A tyrosine on a helix, flanked in sequence by leucines and with lysine and arginine close by, marks this site on an archaeal protein containing a formylmethanofuran dehydrogenase subunit E domain. An 89-residue helical minibinder was modelled against it, with each step applied to the best design so far, the incumbent. All structures and binding effects here were computed, not measured.

Target: MRFQPKINSELMKTIKTAEDLHGHLGPFLVMGVRMGLLGLKKLKTKKGDEKLSVTVSLKYSTPISCVLDGIQTSTKCTFGNKKLKLKKLNNPSKISAKFSLNNKKWVEISINPSFLKRLKEKLFGEKFSKDMRKLAYLVASIPEKEIFIVKQNVPNL

Starting binder: SEEEAREKLFEKYFKNAEGIKKLLELVKSRKFSKEELELIFNAVSAALVELFLSGEDNDDIMMLLLDVMEAVEEALEEIEREERRRRRR

Structure prediction before any mutation:
């Protein structure tokens, strides 16, 4: 299947909502938005589903921890409503979220390590000069299959 | 037709840095309609993805494409604000 890169209004609206909550726009924030949207898609549910919860595993430091605000925005699973839990890791290269629906269906979405490596090379490279906004648009544009690895406990879609 | 429009944009603007810079200036001058801006956004996104996945050192070109993408988003936001103002009058 060839790439059909499209930015849709739902994604961009969610990204703008996440930026408003978070205070700025960056690639890890968008990564979190998209990770949450993919979790909802795979579980065939909607944001705010009372049976939905998520456990996020990542290094709790900026910019990586910005993923948390993206996931909270796209799923409405938050620390405050106790639907989001954090498992703190020491390895900055491991970013994943396990979405669970009523403790019977789950999907685990991880960031592709090769994608994360390339993103960090751009982020800390000379030419982008840590241009968080530009890299956020890049992350918004890249197809799901290049960014995410999906594991599920039920029959595949 | 969208595929034809994308091909025309590629031939006219995306062959080199000079073409992309020209497109950026045109977007900033607000020459394009909302529909044209959406087409440009999608074409720039496709080009950006191809460069990112190629693995080649294309950072200068990627930066220019991202400049266009930002300018298009700004132009679309301005068009939306103008539409809201007109509806209130």
């Amino acid at each position: 299947m060839r790439f059909q890169p499209k930015i849709n209004s739902e994604l961009m609206k969610t990204i703008k909502t996440a930026e408003d909550l978070h205070g700025h726009l960056g690639p890890f924030l968008v990564m979190g938005v998209r990770m949450g949207l993919l979790g909802l898609k795979k579980l065939k549910t909607k944001k705010g589903d009372e049976k939905l919860s998520v456990t996020v595993s990542l290094k709790y430091s900026t910019p990586i921890s910005c993923v948390l605000d993206g996931i909270q925005t796209s799923t409405k699973c938050t620390f405050g409503n106790k639907k989001l839990k954090l498992k703190k890791l020491n390895n900055p290269s491991k970013i994943s979220a396990k979405f669970s629906l009523n403790n019977k269906k789950w999907v685990e979405i991880s960031i592709n390590p090769s994608f994360l490596k390339r993103l960090k090379e751009k982020l800390f490279g000379e030419k982008f000069s840590k241009d968080m906004r530009k890299l956020a648009y890049l992350v918004a544009s890249i197809p799901e299959k290049e960014i995410f690895i999906v594991k599920q406990n039920v029959p595949n879609l | 037709s969208e595929e034809e429009a994308r091909e025309k944009l590629f031939e006219k603007y995306f062959k080199n840095a000079e073409g992309i810079k020209k497109l950026l200036e045109l977007v900033k001058s607000r020459k394009f309609s909302k529909e044209e801006l959406e087409l440009i956004f999608n074409a720039v996104s496709a080009a950006l993805v191809e460069l990112f996945l190629s693995g080649e050192d294309n950072d200068d070109i990627m930066m220019l494409l991202l400049d266009v993408m930002e300018a298009v988003e700004e132009a679309l936001e301005e068009i939306e604000r103008e539409e809201r103002r007109r509806r209130r009058r």

## Step 1: E73F

Glu73, on the binder's fourth helix, only grazed the target's Met12 and Tyr137. The predicted affinity improved with E73F, which was kept. The phenylalanine lay against both residues and reached Ile7 and Ala140, a largely nonpolar patch that probably suits a ring better than a carboxylate.

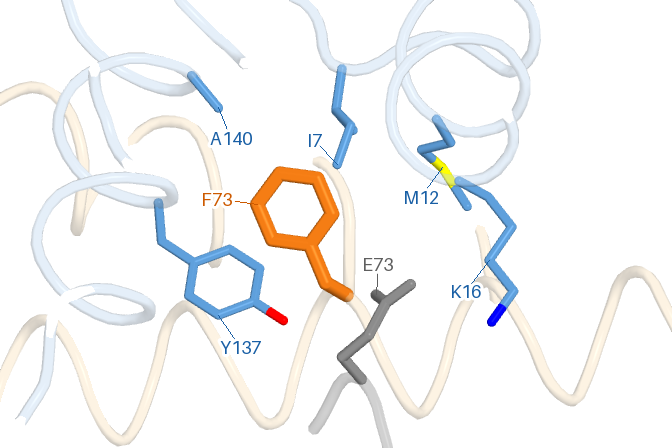
E73F near the target's Ile7, Met12, Tyr137 and Ala140, with the old side chain gray, the new one orange and target residues blue. Dashes in these pictures mark polar contacts in a single prediction; the discussion ignores those that don't recur across predictions.

## Step 2: N42Y/D67S

The binder's Asn42, on helix three, rested on the target's Phe3, while Asp67 formed a salt bridge with the target's Lys134. Placed in the incumbent, N42Y/D67S left predicted binding about where it was and was set aside. The tyrosine met Gln4 instead, and the serine hardly reached Lys134. Either that bridge mattered little or the swaps offset each other.

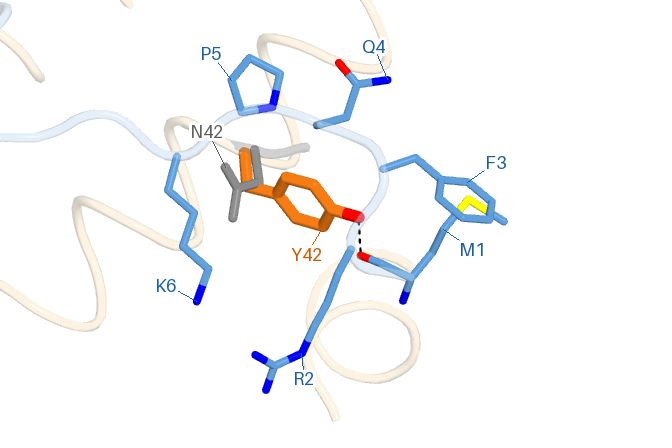
N42Y beside target residues Met1 through Lys6.

## Step 3: R6L/A46L

The binder's Arg6 and Ala46 both touched the target's Phe3, and Ala46 also met Met1. The model returned essentially unaltered binding for R6L/A46L, so the incumbent stayed. Both leucines merely brushed the target's N-terminal loop, which apparently offered them no snug pocket.

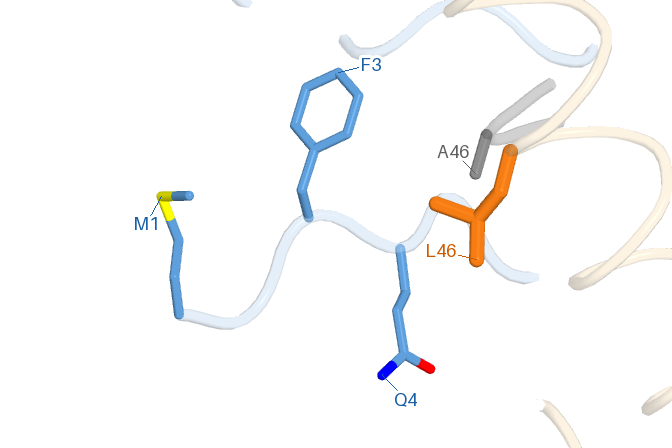
A46L with the target's Met1, Phe3 and Gln4.

## Step 4: M62D

Met62, on the binder's fourth helix, leaned on the target's Lys122 and Leu138. Predicted affinity was compromised by M62D, which was rejected. The aspartate formed a salt bridge with Lys122 and touched Phe128, but left Leu138. Stripping water from a charge in these oily surroundings may have cost more than the bridge repaid.

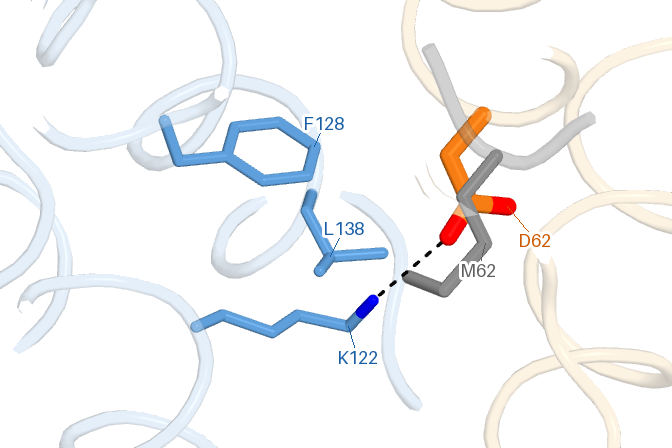
M62D among the target's Lys122, Phe128 and Leu138.

## Step 5: L53G/D59E/L66I

The binder's Leu53 made a backbone hydrogen bond with the target's Arg118, and Asp59 paired with Lys122 while touching Lys127 and Phe128. Binder Leu66 contacted the target's Phe128, Lys134, Tyr137 and Leu138. Together, L53G/D59E/L66I shifted computed binding unfavorably and were dropped.

The glycine lost the hydrogen bond, the glutamate kept the bridge but left Lys127, and the isoleucine lost Tyr137 and Leu138. Thinner contact or weaker helices could be responsible, but no single swap can be blamed.

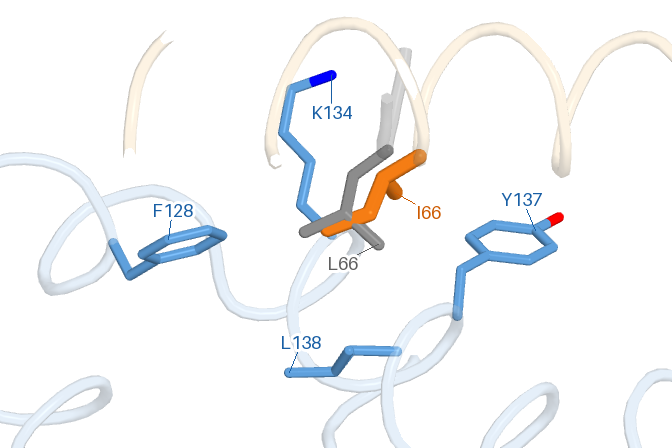
L66I with the target's Phe128, Lys134, Tyr137 and Leu138.

## Step 6: F52W

Phe52, on the binder's third helix, sat among the target's Phe115, Arg118, Leu119, Lys122 and Leu138. The model predicted improved binding for F52W, and it joined the incumbent. Tryptophan kept most of those neighbors, traded Leu119 for Ile142 and made a backbone hydrogen bond with Arg118. Its larger ring plausibly filled this hydrophobic pocket more fully.

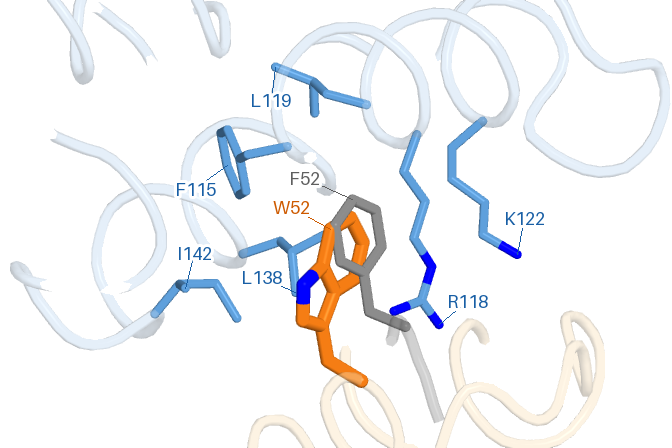
F52W among the target's Phe115, Arg118, Leu119, Lys122, Leu138 and Ile142.

## Step 7: F41W/L53K/G55P

The binder's Phe41 touched the target's Ile7, Leu53 now lay against Glu146, and Gly55, in a loop, skimmed Arg118. Predicted affinity rose with F41W/L53K/G55P, and all were carried forward.

The tryptophan extended from Ile7 to Ala140 and Ser141, and the lysine formed a salt bridge with Glu146. The proline had no lasting partner, though it may have stiffened the loop. Any of these could have contributed.

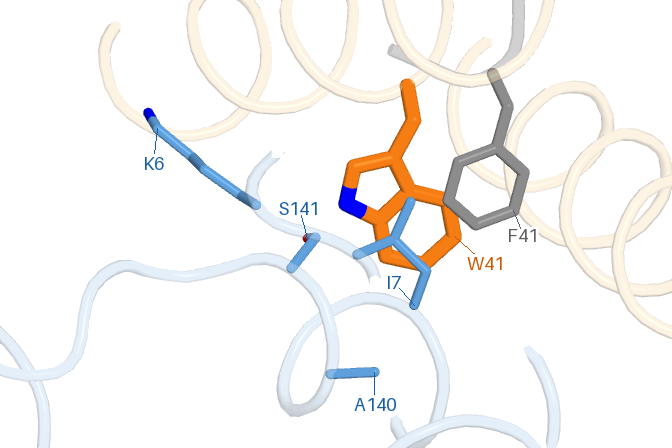
F41W beside the target's Lys6, Ile7, Ala140 and Ser141.

## Step 8: L66G/M69L

The binder's Leu66 still contacted the target's Phe128, Lys134, Tyr137 and Leu138, while Met69, a turn along, scarcely reached Tyr137 and Ser141. Added to the incumbent, L66G/M69L shifted predicted binding favorably, and both stayed.

Glycine gave up most of its position's contacts, but the new Leu69 settled against the target's Tyr137, Leu138 and Ser141. Removing bulk at one turn may have let the next fit closer, although neither swap was tested alone.

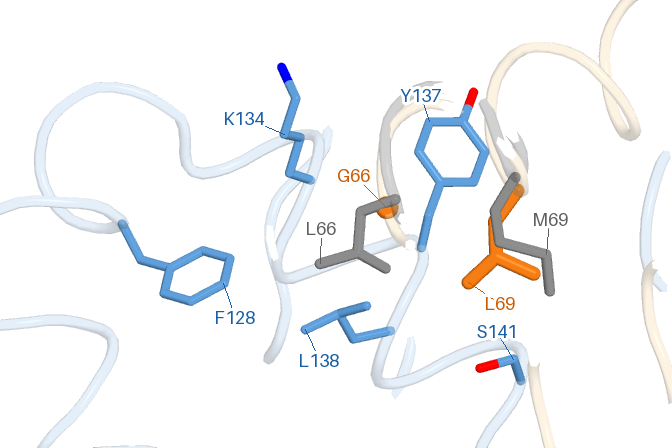
L66G/M69L with the target's Phe128, Lys134, Tyr137, Leu138 and Ser141.

## Step 9: E35R/N42A/E70G

The binder's Glu35 brushed the target's Phe3, Asn42 hydrogen-bonded to the backbone of Lys6, and Glu70 bridged to Arg133 while lying on Tyr137. Modelled binding was about the same with E35R/N42A/E70G, which was not kept. The hydrogen bond and bridge vanished, and the arginine put a positive charge near the target's Lys6. The contacts do not explain why this was tolerated.

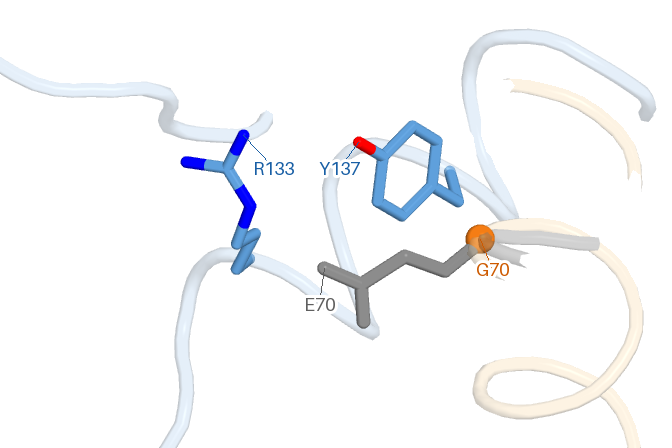
E70G near the target's Arg133 and Tyr137.

## Step 10: V49L

The binder's Val49 rested against the target's Pro143 and Glu146. Predicted affinity was practically unaltered by V49L, so valine remained. Leucine met the same partners, suggesting that its extra length found nothing useful to fill.

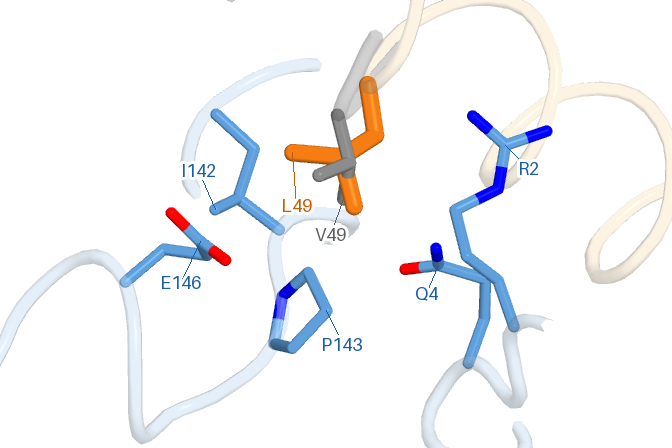
V49L with the target's Arg2, Gln4, Ile142, Pro143 and Glu146.

## Step 11: M62L

By now the binder's Met62 touched the target's Lys122, Phe128 and Leu138. In the incumbent, M62L moved computed binding in a favorable direction and was adopted. Leucine kept Lys122 and Phe128 but lost Leu138, so local contacts alone do not explain the gain.

Unlike the earlier aspartate, leucine preserved the position's nonpolar character, and it is less flexible than methionine, which may have helped. Farther away, the binder's Glu35 and Asn42 gained contacts with the target's N-terminal loop.

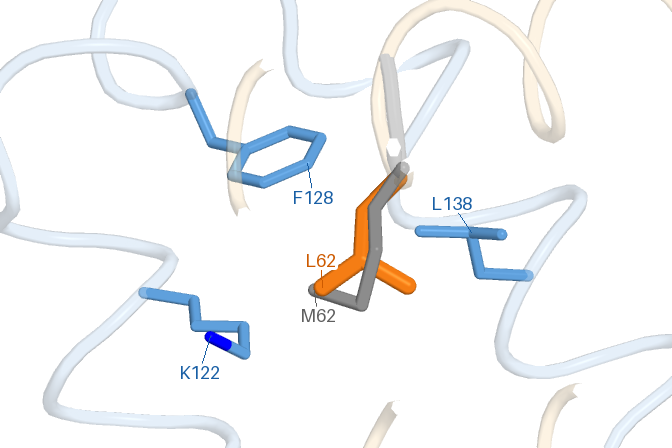
M62L among the target's Lys122, Phe128 and Leu138.

## Step 12: K31E/E38L

Lys31, in a binder loop, had no consistent target partner, while Glu38 lay against the target's Phe3 and Pro5. The model gave much the same binding for K31E/E38L, and the pair was left out. The new glutamate also stayed clear of the target. The leucine kept Phe3 and Pro5, which the old side chain's carbon stem may already have covered adequately.

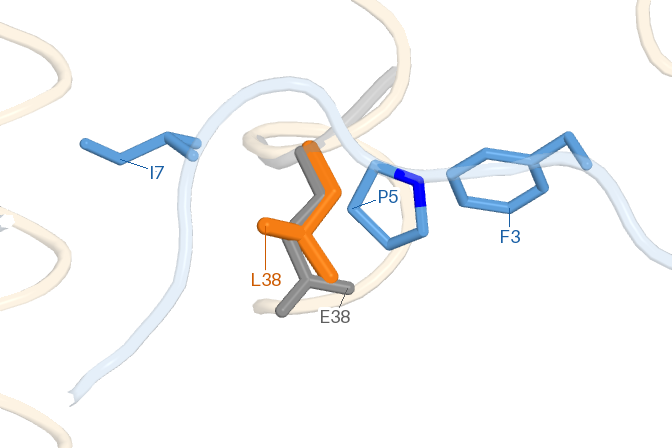
E38L beside the target's Phe3, Pro5 and Ile7.

## Step 13: R84K

Arg84, near the binder's C-terminus, sat close to the target's Lys13, another positive charge. Predicted affinity hardly moved with R84K, and arginine stayed. The lysine made no persistent contact, so any repulsion at this edge was probably minor.

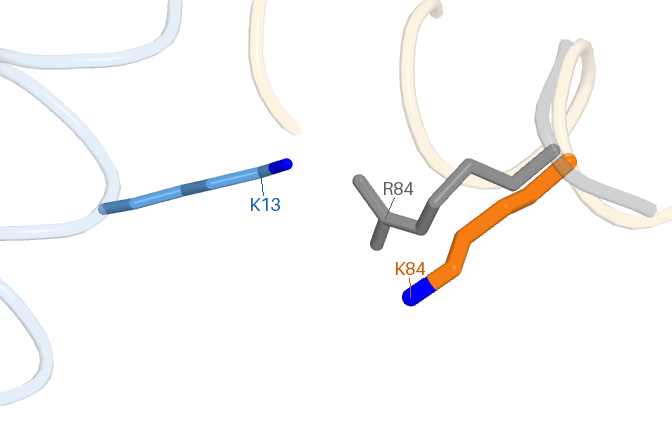
R84K near the target's Lys13.

## Step 14: D60G

The binder's Asp60 formed a salt bridge with the target's Lys127. Introduced into the incumbent, D60G left expected binding roughly unchanged and was not retained. Glycine lost the bridge and nearly all contact. Water may have competed well for these charges, leaving their pairing worth little.

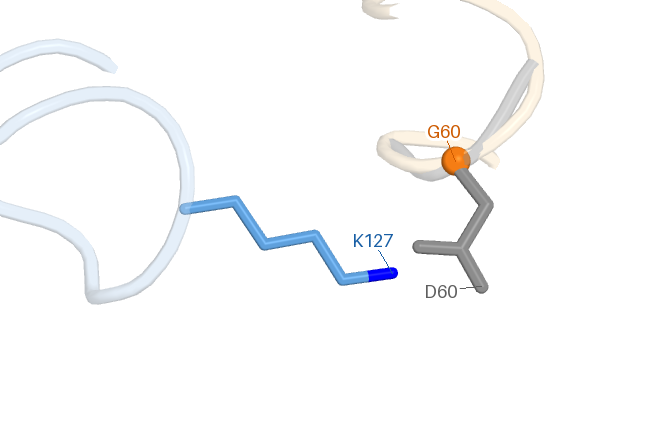
D60G near the target's Lys127.

## Step 15: M63L

The binder's Met63 lay across the target's Lys127, Phe128 and Lys134. Modelled binding was essentially unaltered by M63L, so methionine remained. Leucine held the first two and let go of Lys134, suggesting that either nonpolar side chain could serve.

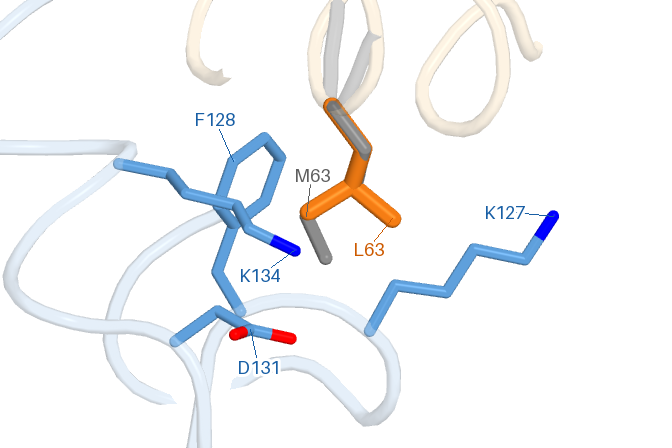
M63L with the target's Lys127, Phe128, Asp131 and Lys134.

## What the target wants

The overall best design came from step 11 and carried F41W/F52W/L53K/G55P/M62L/L66G/M69L/E73F. It was predicted to bind far better than the start, with a confidently modelled interface.

Final binder: SEEEAREKLFEKYFKNAEGIKKLLELVKSRKFSKEELELIWNAVSAALVELWKSPEDNDDILMLLGDVLEAVFEALEEIEREERRRRRR

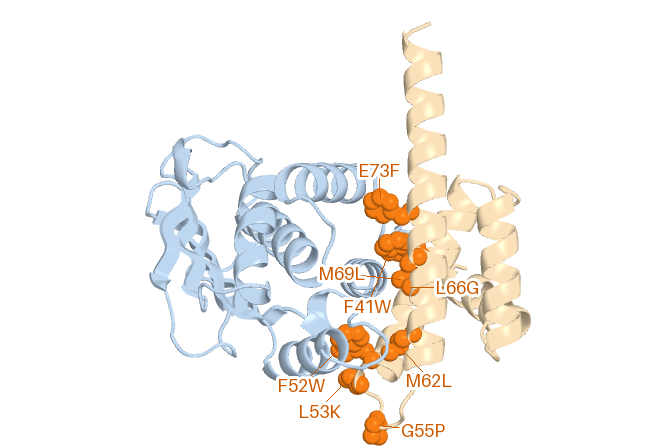
The final complex, with the target pale blue, the binder pale orange and side chains that differ from the start as orange spheres.

The predictions favor well-fitted nonpolar side chains on the binder's third and fourth helices. The clearest cases, each tested alone, were phenylalanine at 73 over the target's Ile7, Met12 and Tyr137, tryptophan at 52 in the pocket by Phe115 and Leu119, and leucine at 62 against Lys122 and Phe128.

With less certainty, because they arrived in groups, they favor tryptophan at binder position 41 near the target's Ala140, lysine at 53 facing Glu146 together with proline at 55, and leucine at 69 on Tyr137 with glycine at 66.

They argue against aspartate at binder position 62, even with a salt bridge on offer, and against the combination L53G/D59E/L66I. Designs lacking the bridge from binder position 60, 67 or 70 fared about the same, as did those with added hydrophobic bulk along the target's N-terminal loop. The predictions put the fit of the central hydrophobic patches ahead of either.